# A helical minibinder against a Bacteroidales ankyrin repeat protein

The site on this Bacteroidales ankyrin repeat domain-containing protein poses a problem of mixed chemistry. Nonpolar and aromatic side chains lie among acidic and basic ones on a mostly helical surface, so a binder has to cover the greasy parts while giving each nearby charge a partner or access to water.

Target sequence: MRKEQPLIQYDIKVLLALVKSLQGDKVFFKFLAENGYLELAAWSNCVRGDIEALKWLFNNEYPTLAVLSNAIDGEKHAVRWIEHTKDEFLIHFAAACRGDQKSFMWFKAKELQVFIYMITEIREVLKVQVKDSIFWYRWKW

Starting binder, 66 residues: MRFRLIVKNGSGMSEREYRISLRFMGVIIELVPTQKNPEIKELSISLLKEMAKDNPDDFEVIEEDE

Folding the sequences together gives this model.
Amino acid sequence: MRKEQPLIQYDIKVLLALVKSLQGDKVFFKFLAENGYLELAAWSNCVRGDIEALKWLFNNEYPTLAVLSNAIDGEKHAVRWIEHTKDEFLIHFAAACRGDQKSFMWFKAKELQVFIYMITEIREVLKVQVKDSIFWYRWKW
Amino acid sequence: MRFRLIVKNGSGMSEREYRISLRFMGVIIELVPTQKNPEIKELSISLLKEMAKDNPDDFEVIEEDE
Repeated sequence: MRKEQPLIQYDIKVLLALVKSLQGDKVFFKFLAENGYLELAAWSNCVRGDIEALKWLFNNEYPTLAVLSNAIDGEKHAVRWIEHTKDEFLIHFAAACRGDQKSFMWFKAKELQVFIYMITEIREVLKVQVKDSIFWYRWKW
Repeated sequence: MRFRLIVKNGSGMSEREYRISLRFMGVIIELVPTQKNPEIKELSISLLKEMAKDNPDDFEVIEEDE
């Protein structure tokens, strides 16, 4: 019943737009949303912490992308679920986003350069989230 | 089928782990009652129950028959 397009199968121009949307570039977010890639636009917001984007993914038949975002964050049940897919790309992608060097080298060895850009950007997003979470959490009891 | 989350004052998680888990469980609890895809519904319920089972000092999930 799943109709999710595997992330690795999107056109390179679309994936580059996704990298820009992950950086917070609203022009590329809008491009994705308006050109038939609303799931990628939503996913980029979800990775950036948007709870409504997470809801949208579950409600619109994109559970793999939804769970992947949580596996990137290191939620261990999401990680376990991604591992059970047996999808080597997804497993290495999520782990590389968390900083796993072996998985990052898997992408370099396969010359998957656009995903190296994407992983690098997601790691920057996660660094910002850690700083903001600590600050906000301590300030707002 | 509907679930309710009880959040406890546990100390088994870091603040970041807690925030991530609460966000994920909260979304699942909100969406399960109206989920039309039975495979996504089963996935959602399984994740919710596993997260609660593995974090008993932080969360309790209660199934409601309403």

The binder meets the target with two helices and the loop between them, and each variant is made from, and compared with, the best design so far. All structures and binding changes here come from computation, and none is measured in the lab.

## The acidic residues and the nonpolar face

The first variant combines R16D and N37D. Binder R16, in helix 1, forms a salt bridge with target D73 and hydrogen bonds to its backbone, while loop residue N37 hydrogen bonds to and rests against target E61. The pair weakens predicted affinity and is dropped. D16 has no steady contact, and D37 puts a negative charge close to target E61. Both mutations replace a partner for an acid with another acid, which probably outweighs a new hydrogen bond from binder S21 to target E75.

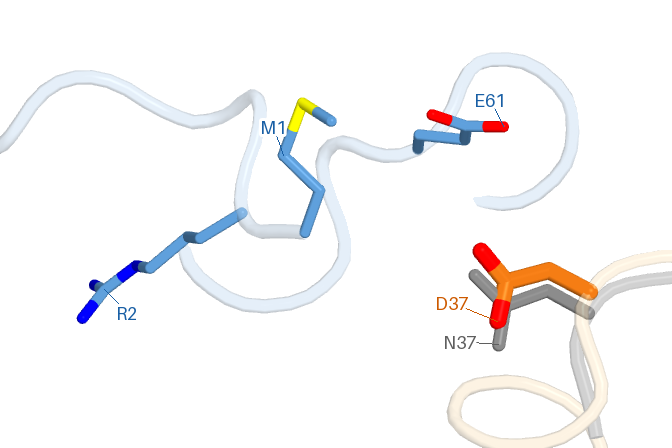
N37D with target M1, R2 and E61; in the close-ups, the old side chain is gray, the new one orange and the target's residues blue. Here and below, any dashes link polar atoms that lie close in one sampled model; only those that persist from model to model count as bonds in the text.

L31V and L43D alter one leucine in each helix. Binder L31 lies against target K55, F58 and N59, and L43 against target W81. When you put both into the binder, predicted affinity falls sharply. The model no longer places the binder with confidence. Valine has less reach and suits a helix less well, while aspartate brings a charge to an aromatic ring, so either could be responsible.

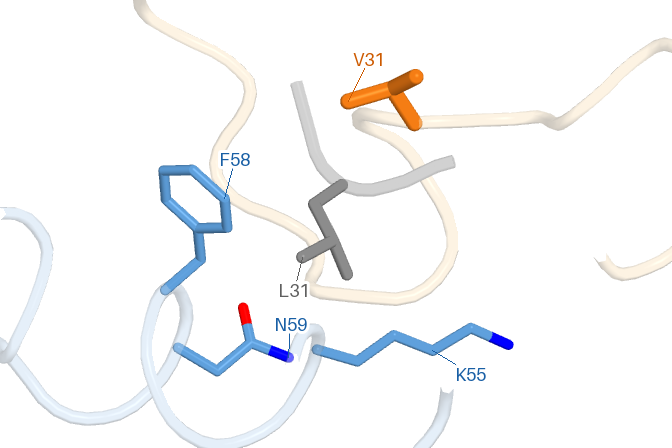
L31V laid onto the earlier design's pose, with target K55, F58 and N59.

Q35R comes paired with E39Q. Binder Q35, in the loop, hydrogen bonds to the backbone of target F58, and E39, in helix 2, only grazes target M1. For this variant, predicted affinity declines steeply. No reliable binding arrangement emerges. Arginine may be unable to reproduce the glutamine's backbone bond, though the pair also makes this region more positive.

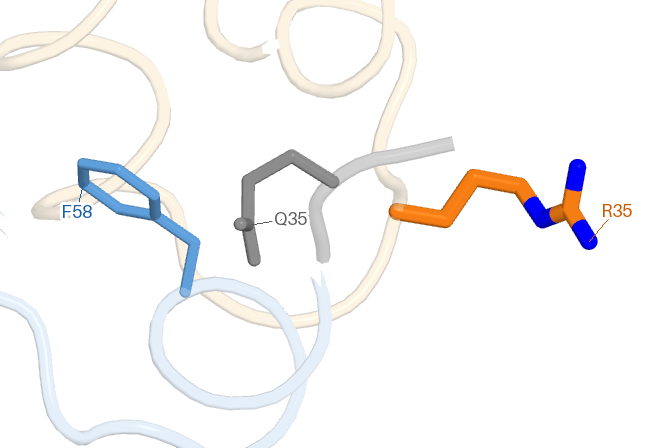
Q35R with target F58.

V27W and D54L change two different kinds of contact. Binder V27, in helix 1, nestles against target L54 and K55, while binder D54, in helix 2, rests on and hydrogen bonds to target H77 and forms a salt bridge with target R80. After these mutations, predicted affinity is much lower. The binder's position becomes uncertain. Tryptophan is plausibly too large for the valine's space, and leucine can make neither of the aspartate's polar interactions.

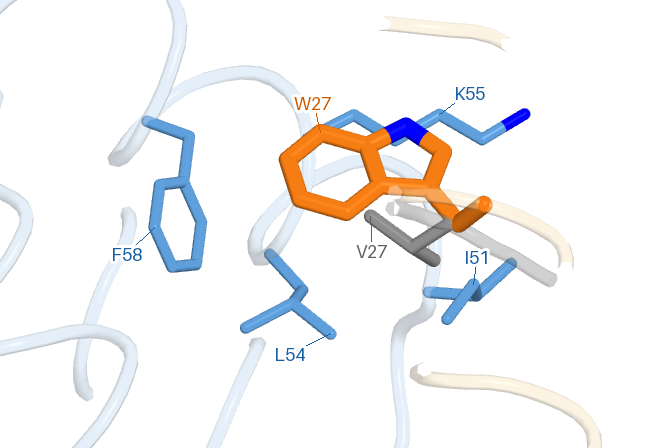
V27W with target I51, L54, K55 and F58.

## Helix 2 and the target's H77 edge

The next variant carries E30D and M51N. Binder E30, in helix 1, lies along target K55 and forms a salt bridge with it, and M51, in helix 2, covers target E75 and H77. Together they greatly weaken predicted affinity. D30 keeps the salt bridge but loses the packing, and N51 hydrogen bonds to and touches target H77 but leaves E75. Binder D54 also stops packing against that histidine. The shorter side chains probably give up surface coverage that the new contacts, here and elsewhere, do not replace.

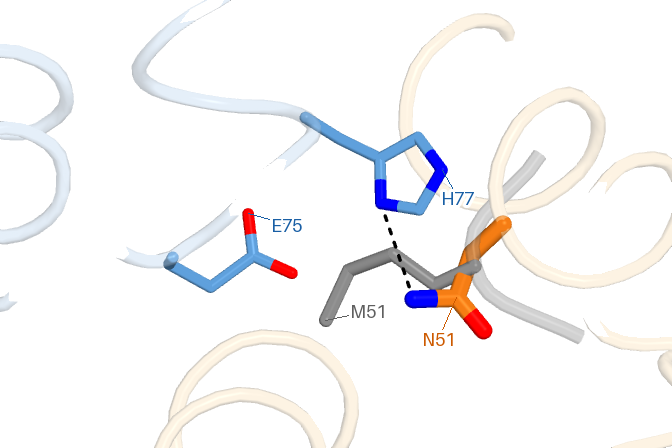
M51N with target E75 and H77.

I45V, in helix 2, and E66D, at the binder's C-terminus, change residues with no steady target contact. When you put them into the binder, predicted affinity rises, and this becomes the best design so far. Neither new side chain contacts the target steadily, but binder R19 now lies against target W136. A small shift in how the binder sits is possible, although the contacts do not explain how either mutation would cause it.

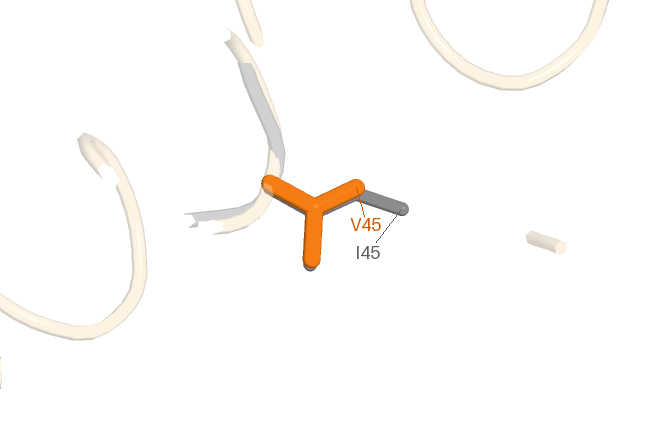
I45V, with no target residue close enough to be drawn.

With I45V and E66D carried forward, E15S is combined with M51I. Binder E15, in helix 1, just brushes target Y137, and M51 covers target E75 and H77. For this variant, predicted affinity declines. S15 has no steady contact, while I51 keeps both of the methionine's partners. Binder S21 gains a hydrogen bond to target E75, but binder R19 comes away from target W136. That loss may matter, as may the stiffer, branched shape of isoleucine.

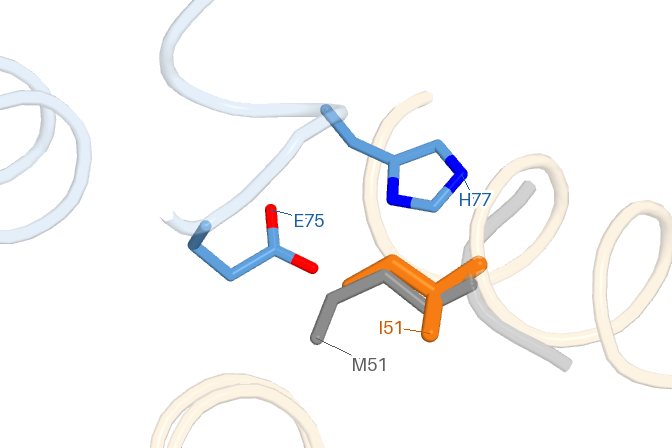
M51I with target E75 and H77.

L47P and M51D sit one turn apart in helix 2. Binder L47 rests on target H77, and M51 on both H77 and E75. After the two mutations, predicted affinity is far lower. The model finds no convincing complex. Proline is likely to disrupt the helix, and aspartate would put a negative charge beside target E75.

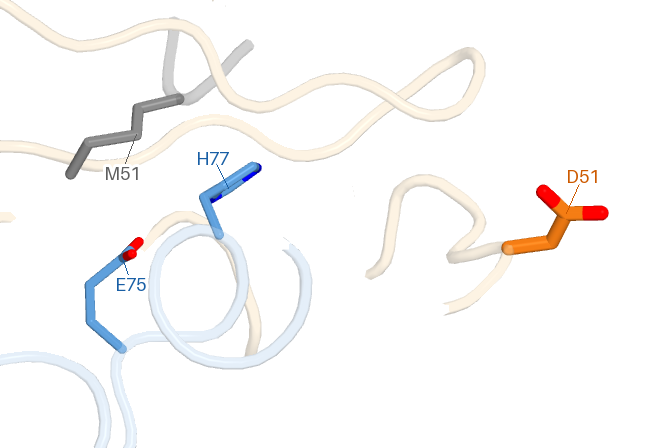
M51D laid onto the earlier design's pose, with target E75 and H77.

## Around target D73 and E75

E15V and I20H both lie in helix 1. Binder E15 has only a glancing contact with target Y137, whereas I20 packs against target D73 and E75. The combination strongly weakens predicted affinity. The binder has no dependable placement. A polar, flat histidine may fit poorly where isoleucine sits, and valine at position 15 could also make the helix less stable.

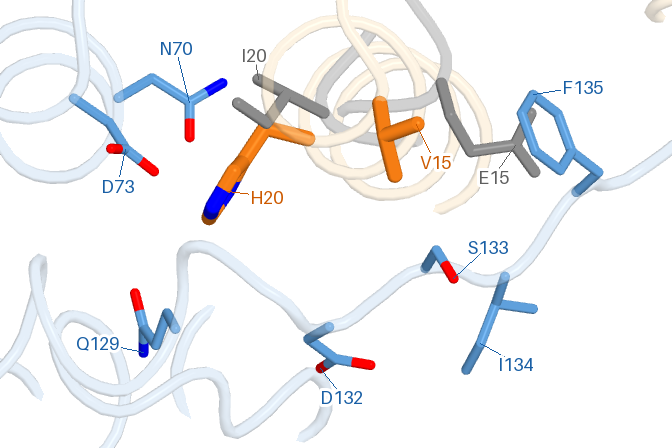
I20H and E15V with target N70, D73, Q129, D132, S133, I134 and F135.

S21D is paired with D54N. Binder S21, in helix 1, lightly touches target E75, and binder D54 engages target H77 and R80. When you put these into the binder, predicted affinity falls a long way. The modelled binding mode is unreliable. Both mutations look electrostatically unfavorable: one adds an acid near target E75, and the other keeps the side chain's size but removes the charge that pairs with target R80.

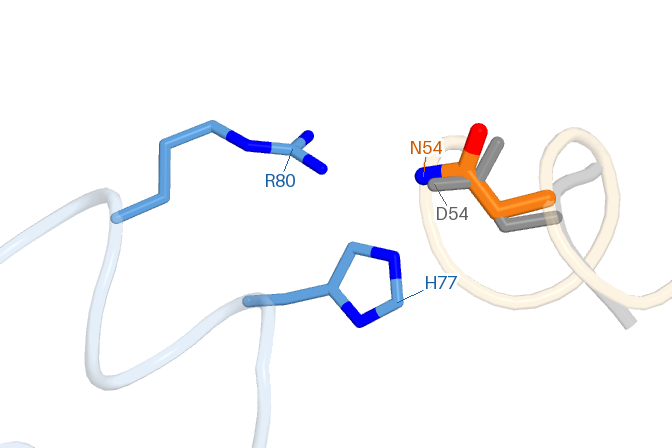
D54N laid onto the earlier design's pose, with target H77 and R80.

## Target F58 and its surroundings

S21T and I40V are both conservative mutations. Binder S21 grazes target E75, and I40, in helix 2, sits against target E61 and P63. For this variant, predicted affinity holds steady, and the mutations are not kept. T21 grazes target E75 just as serine does, and V40 retains P63 while losing E61. This suggests that a neutral hydroxyl suits position 21 and that position 40 can spare a little bulk.

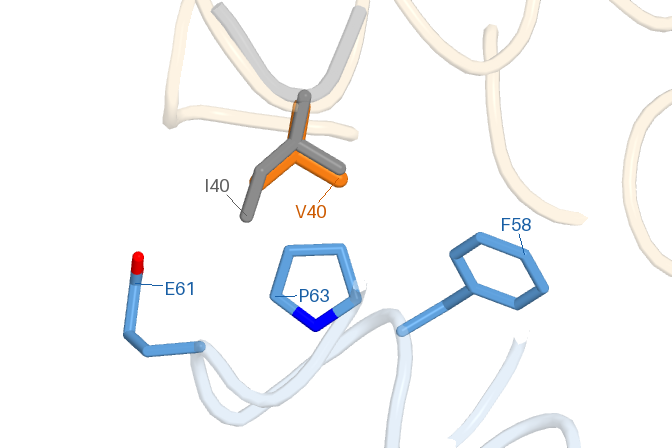
I40V with target F58, E61 and P63.

S11G and S44M replace two serines. Binder S11, in a loop, has no steady target contact, and S44, in helix 2, scarcely reaches target F58. After these mutations, predicted affinity is higher, making this the best design so far. G11 stays out of contact, while M44 packs against target F58. A long, flexible, nonpolar side chain filling space beside the ring is the likeliest explanation, though no variant separates it from the loop mutation.

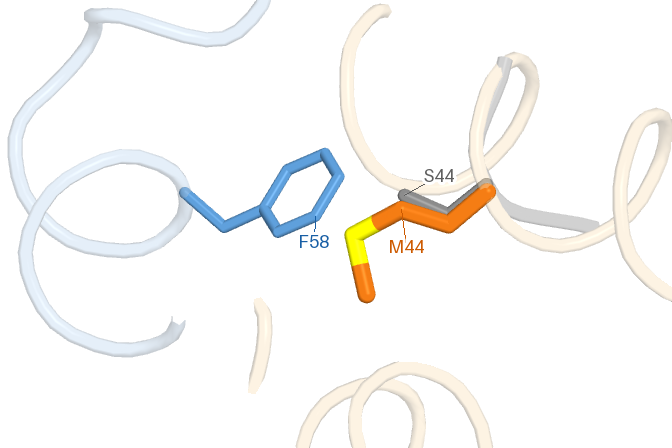
S44M with target F58.

With S11G and S44M also in place, the next variant adds I28L in helix 1 and D65E near the C-terminus. Neither original residue has a steady target contact. The pair leaves predicted affinity about where it was and is not retained. L28 reaches target F58, while E65 makes no steady contact. With binder F24, L31 and M44 already around that ring, further coverage may have little to add.

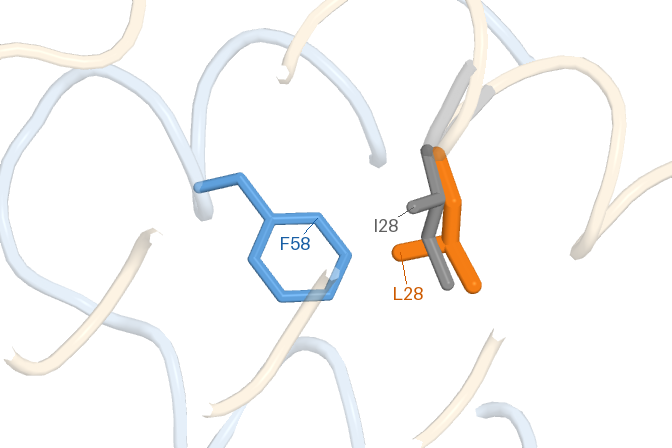
I28L with target F58.

Y18F removes a hydroxyl in helix 1, and K53E reverses a charge in helix 2. Neither binder residue touches the target steadily. When you put both into the binder, predicted affinity holds, so the best design so far is unchanged. The replacements also make no steady contact, which probably explains why the interface tolerates even a charge reversal.

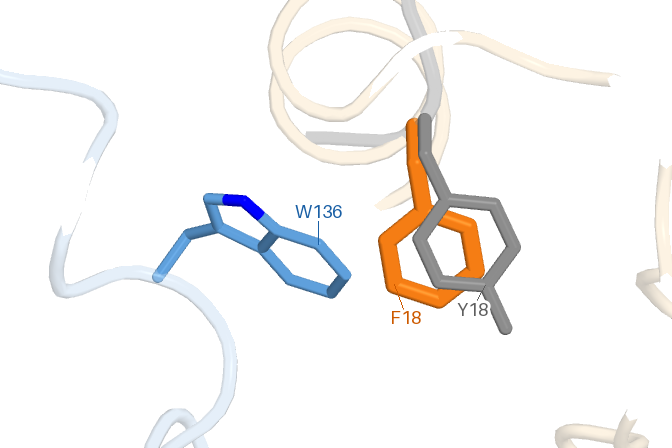
Y18F with target W136.

Q35E and E39F return to the loop and the start of helix 2. Binder Q35 hydrogen bonds to the backbone of target F58, and E39 by now rests against target M1. For this variant, predicted affinity declines sharply. E35 only brushes target F58, and F39 leaves M1 and just grazes target P63. Glutamate has no side-chain donor for a backbone carbonyl, and the phenylalanine finds little surface to cover. As with Q35R, disturbing the glutamine's bond is a plausible cause, but position 39 changes in both variants.

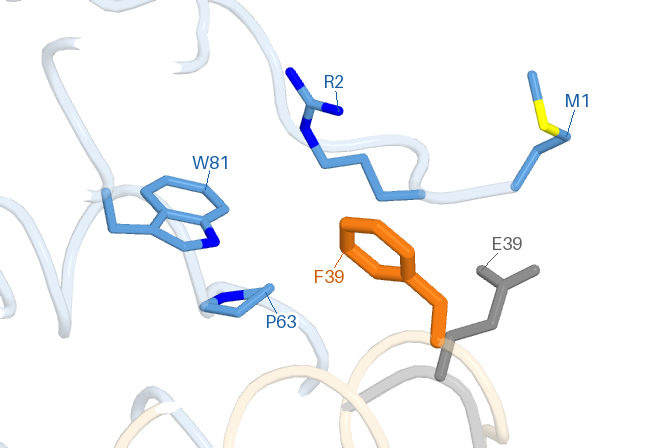
E39F with target M1, R2, P63 and W81.

## Along helix 1

F24R is combined with D54Q. Binder F24 packs against target F58, N70 and E75, and binder D54 pairs with target H77 and R80. After these mutations, predicted affinity is much lower. The model cannot settle on a trustworthy placement. Arginine would put a charge where an aromatic ring fits against the target, and glutamine, like leucine and asparagine before it, cannot form the salt bridge to target R80.

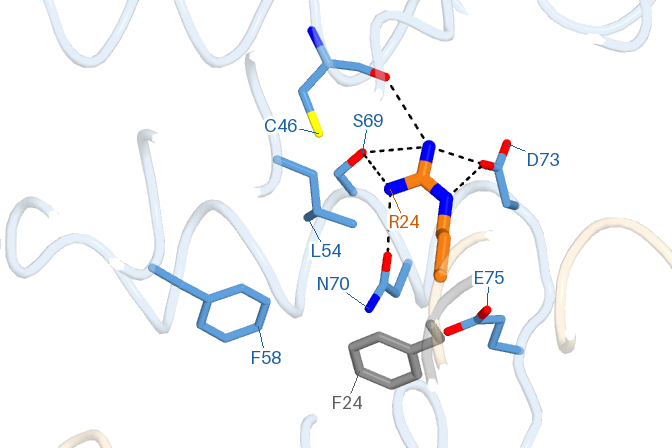
F24R with target C46, L54, F58, S69, N70, D73 and E75.

R19F and G26M add nonpolar side chains to helix 1. Binder R19 now hydrogen bonds to target S133 and lies against W136, while G26 has no steady contact. The pair leaves predicted affinity essentially unchanged and is not kept. F19 packs against target F135, W136 and W139, M26 reaches W139, and binder S21 hydrogen bonds to target E75. The added packing may simply offset the lost bond to target S133.

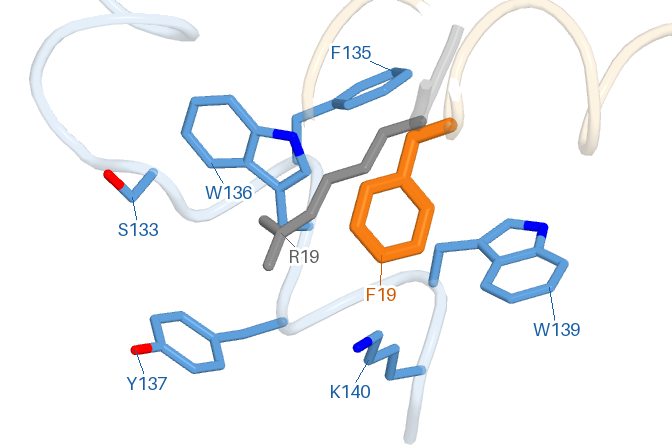
R19F with target S133, F135, W136, Y137, W139 and K140.

## The interface as a whole

The best design overall carries S11G, S44M, I45V and E66D. Its modelled interface is confident, and its predicted binding is far better than that of the starting binder.

Final sequence: MRFRLIVKNGGGMSEREYRISLRFMGVIIELVPTQKNPEIKELMVSLLKEMAKDNPDDFEVIEEDD

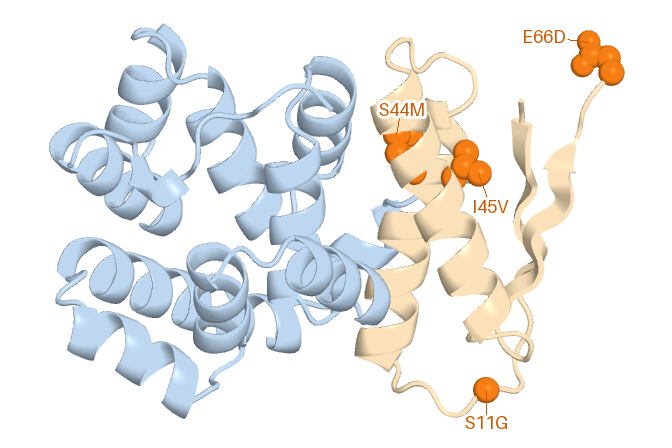
The whole final complex, with the target pale blue, the binder pale orange and the side chains that differ from the start as orange spheres.

Because the mutations come in pairs, preferences at single positions remain inferences. The predictions favor a nonpolar center around target F58, made of binder F24, a compact V27, L31 and a long side chain such as M44. They also favor keeping binder I20 against target D73 and E75, L43 on target W81, and L47 and M51 on target H77, with methionine faring better than the replacements tried at 51.

Around that center, the predictions favor matched polar partners: binder R16 and R23 by target D73, the full length of binder E30 along target K55, and an aspartate at binder position 54 for target H77 and R80. In the loop, they favor the neutral amides of binder Q35 and N37 for the target's F58 backbone and E61.

The predictions argue against acids facing target E61, D73 or E75, charges at the binder's nonpolar contacts, a bulky residue at binder position 27 and proline within helix 2. Extra nonpolar contact from binder positions 19, 26 and 28 is tolerated, but brings no predicted gain in the combinations tried.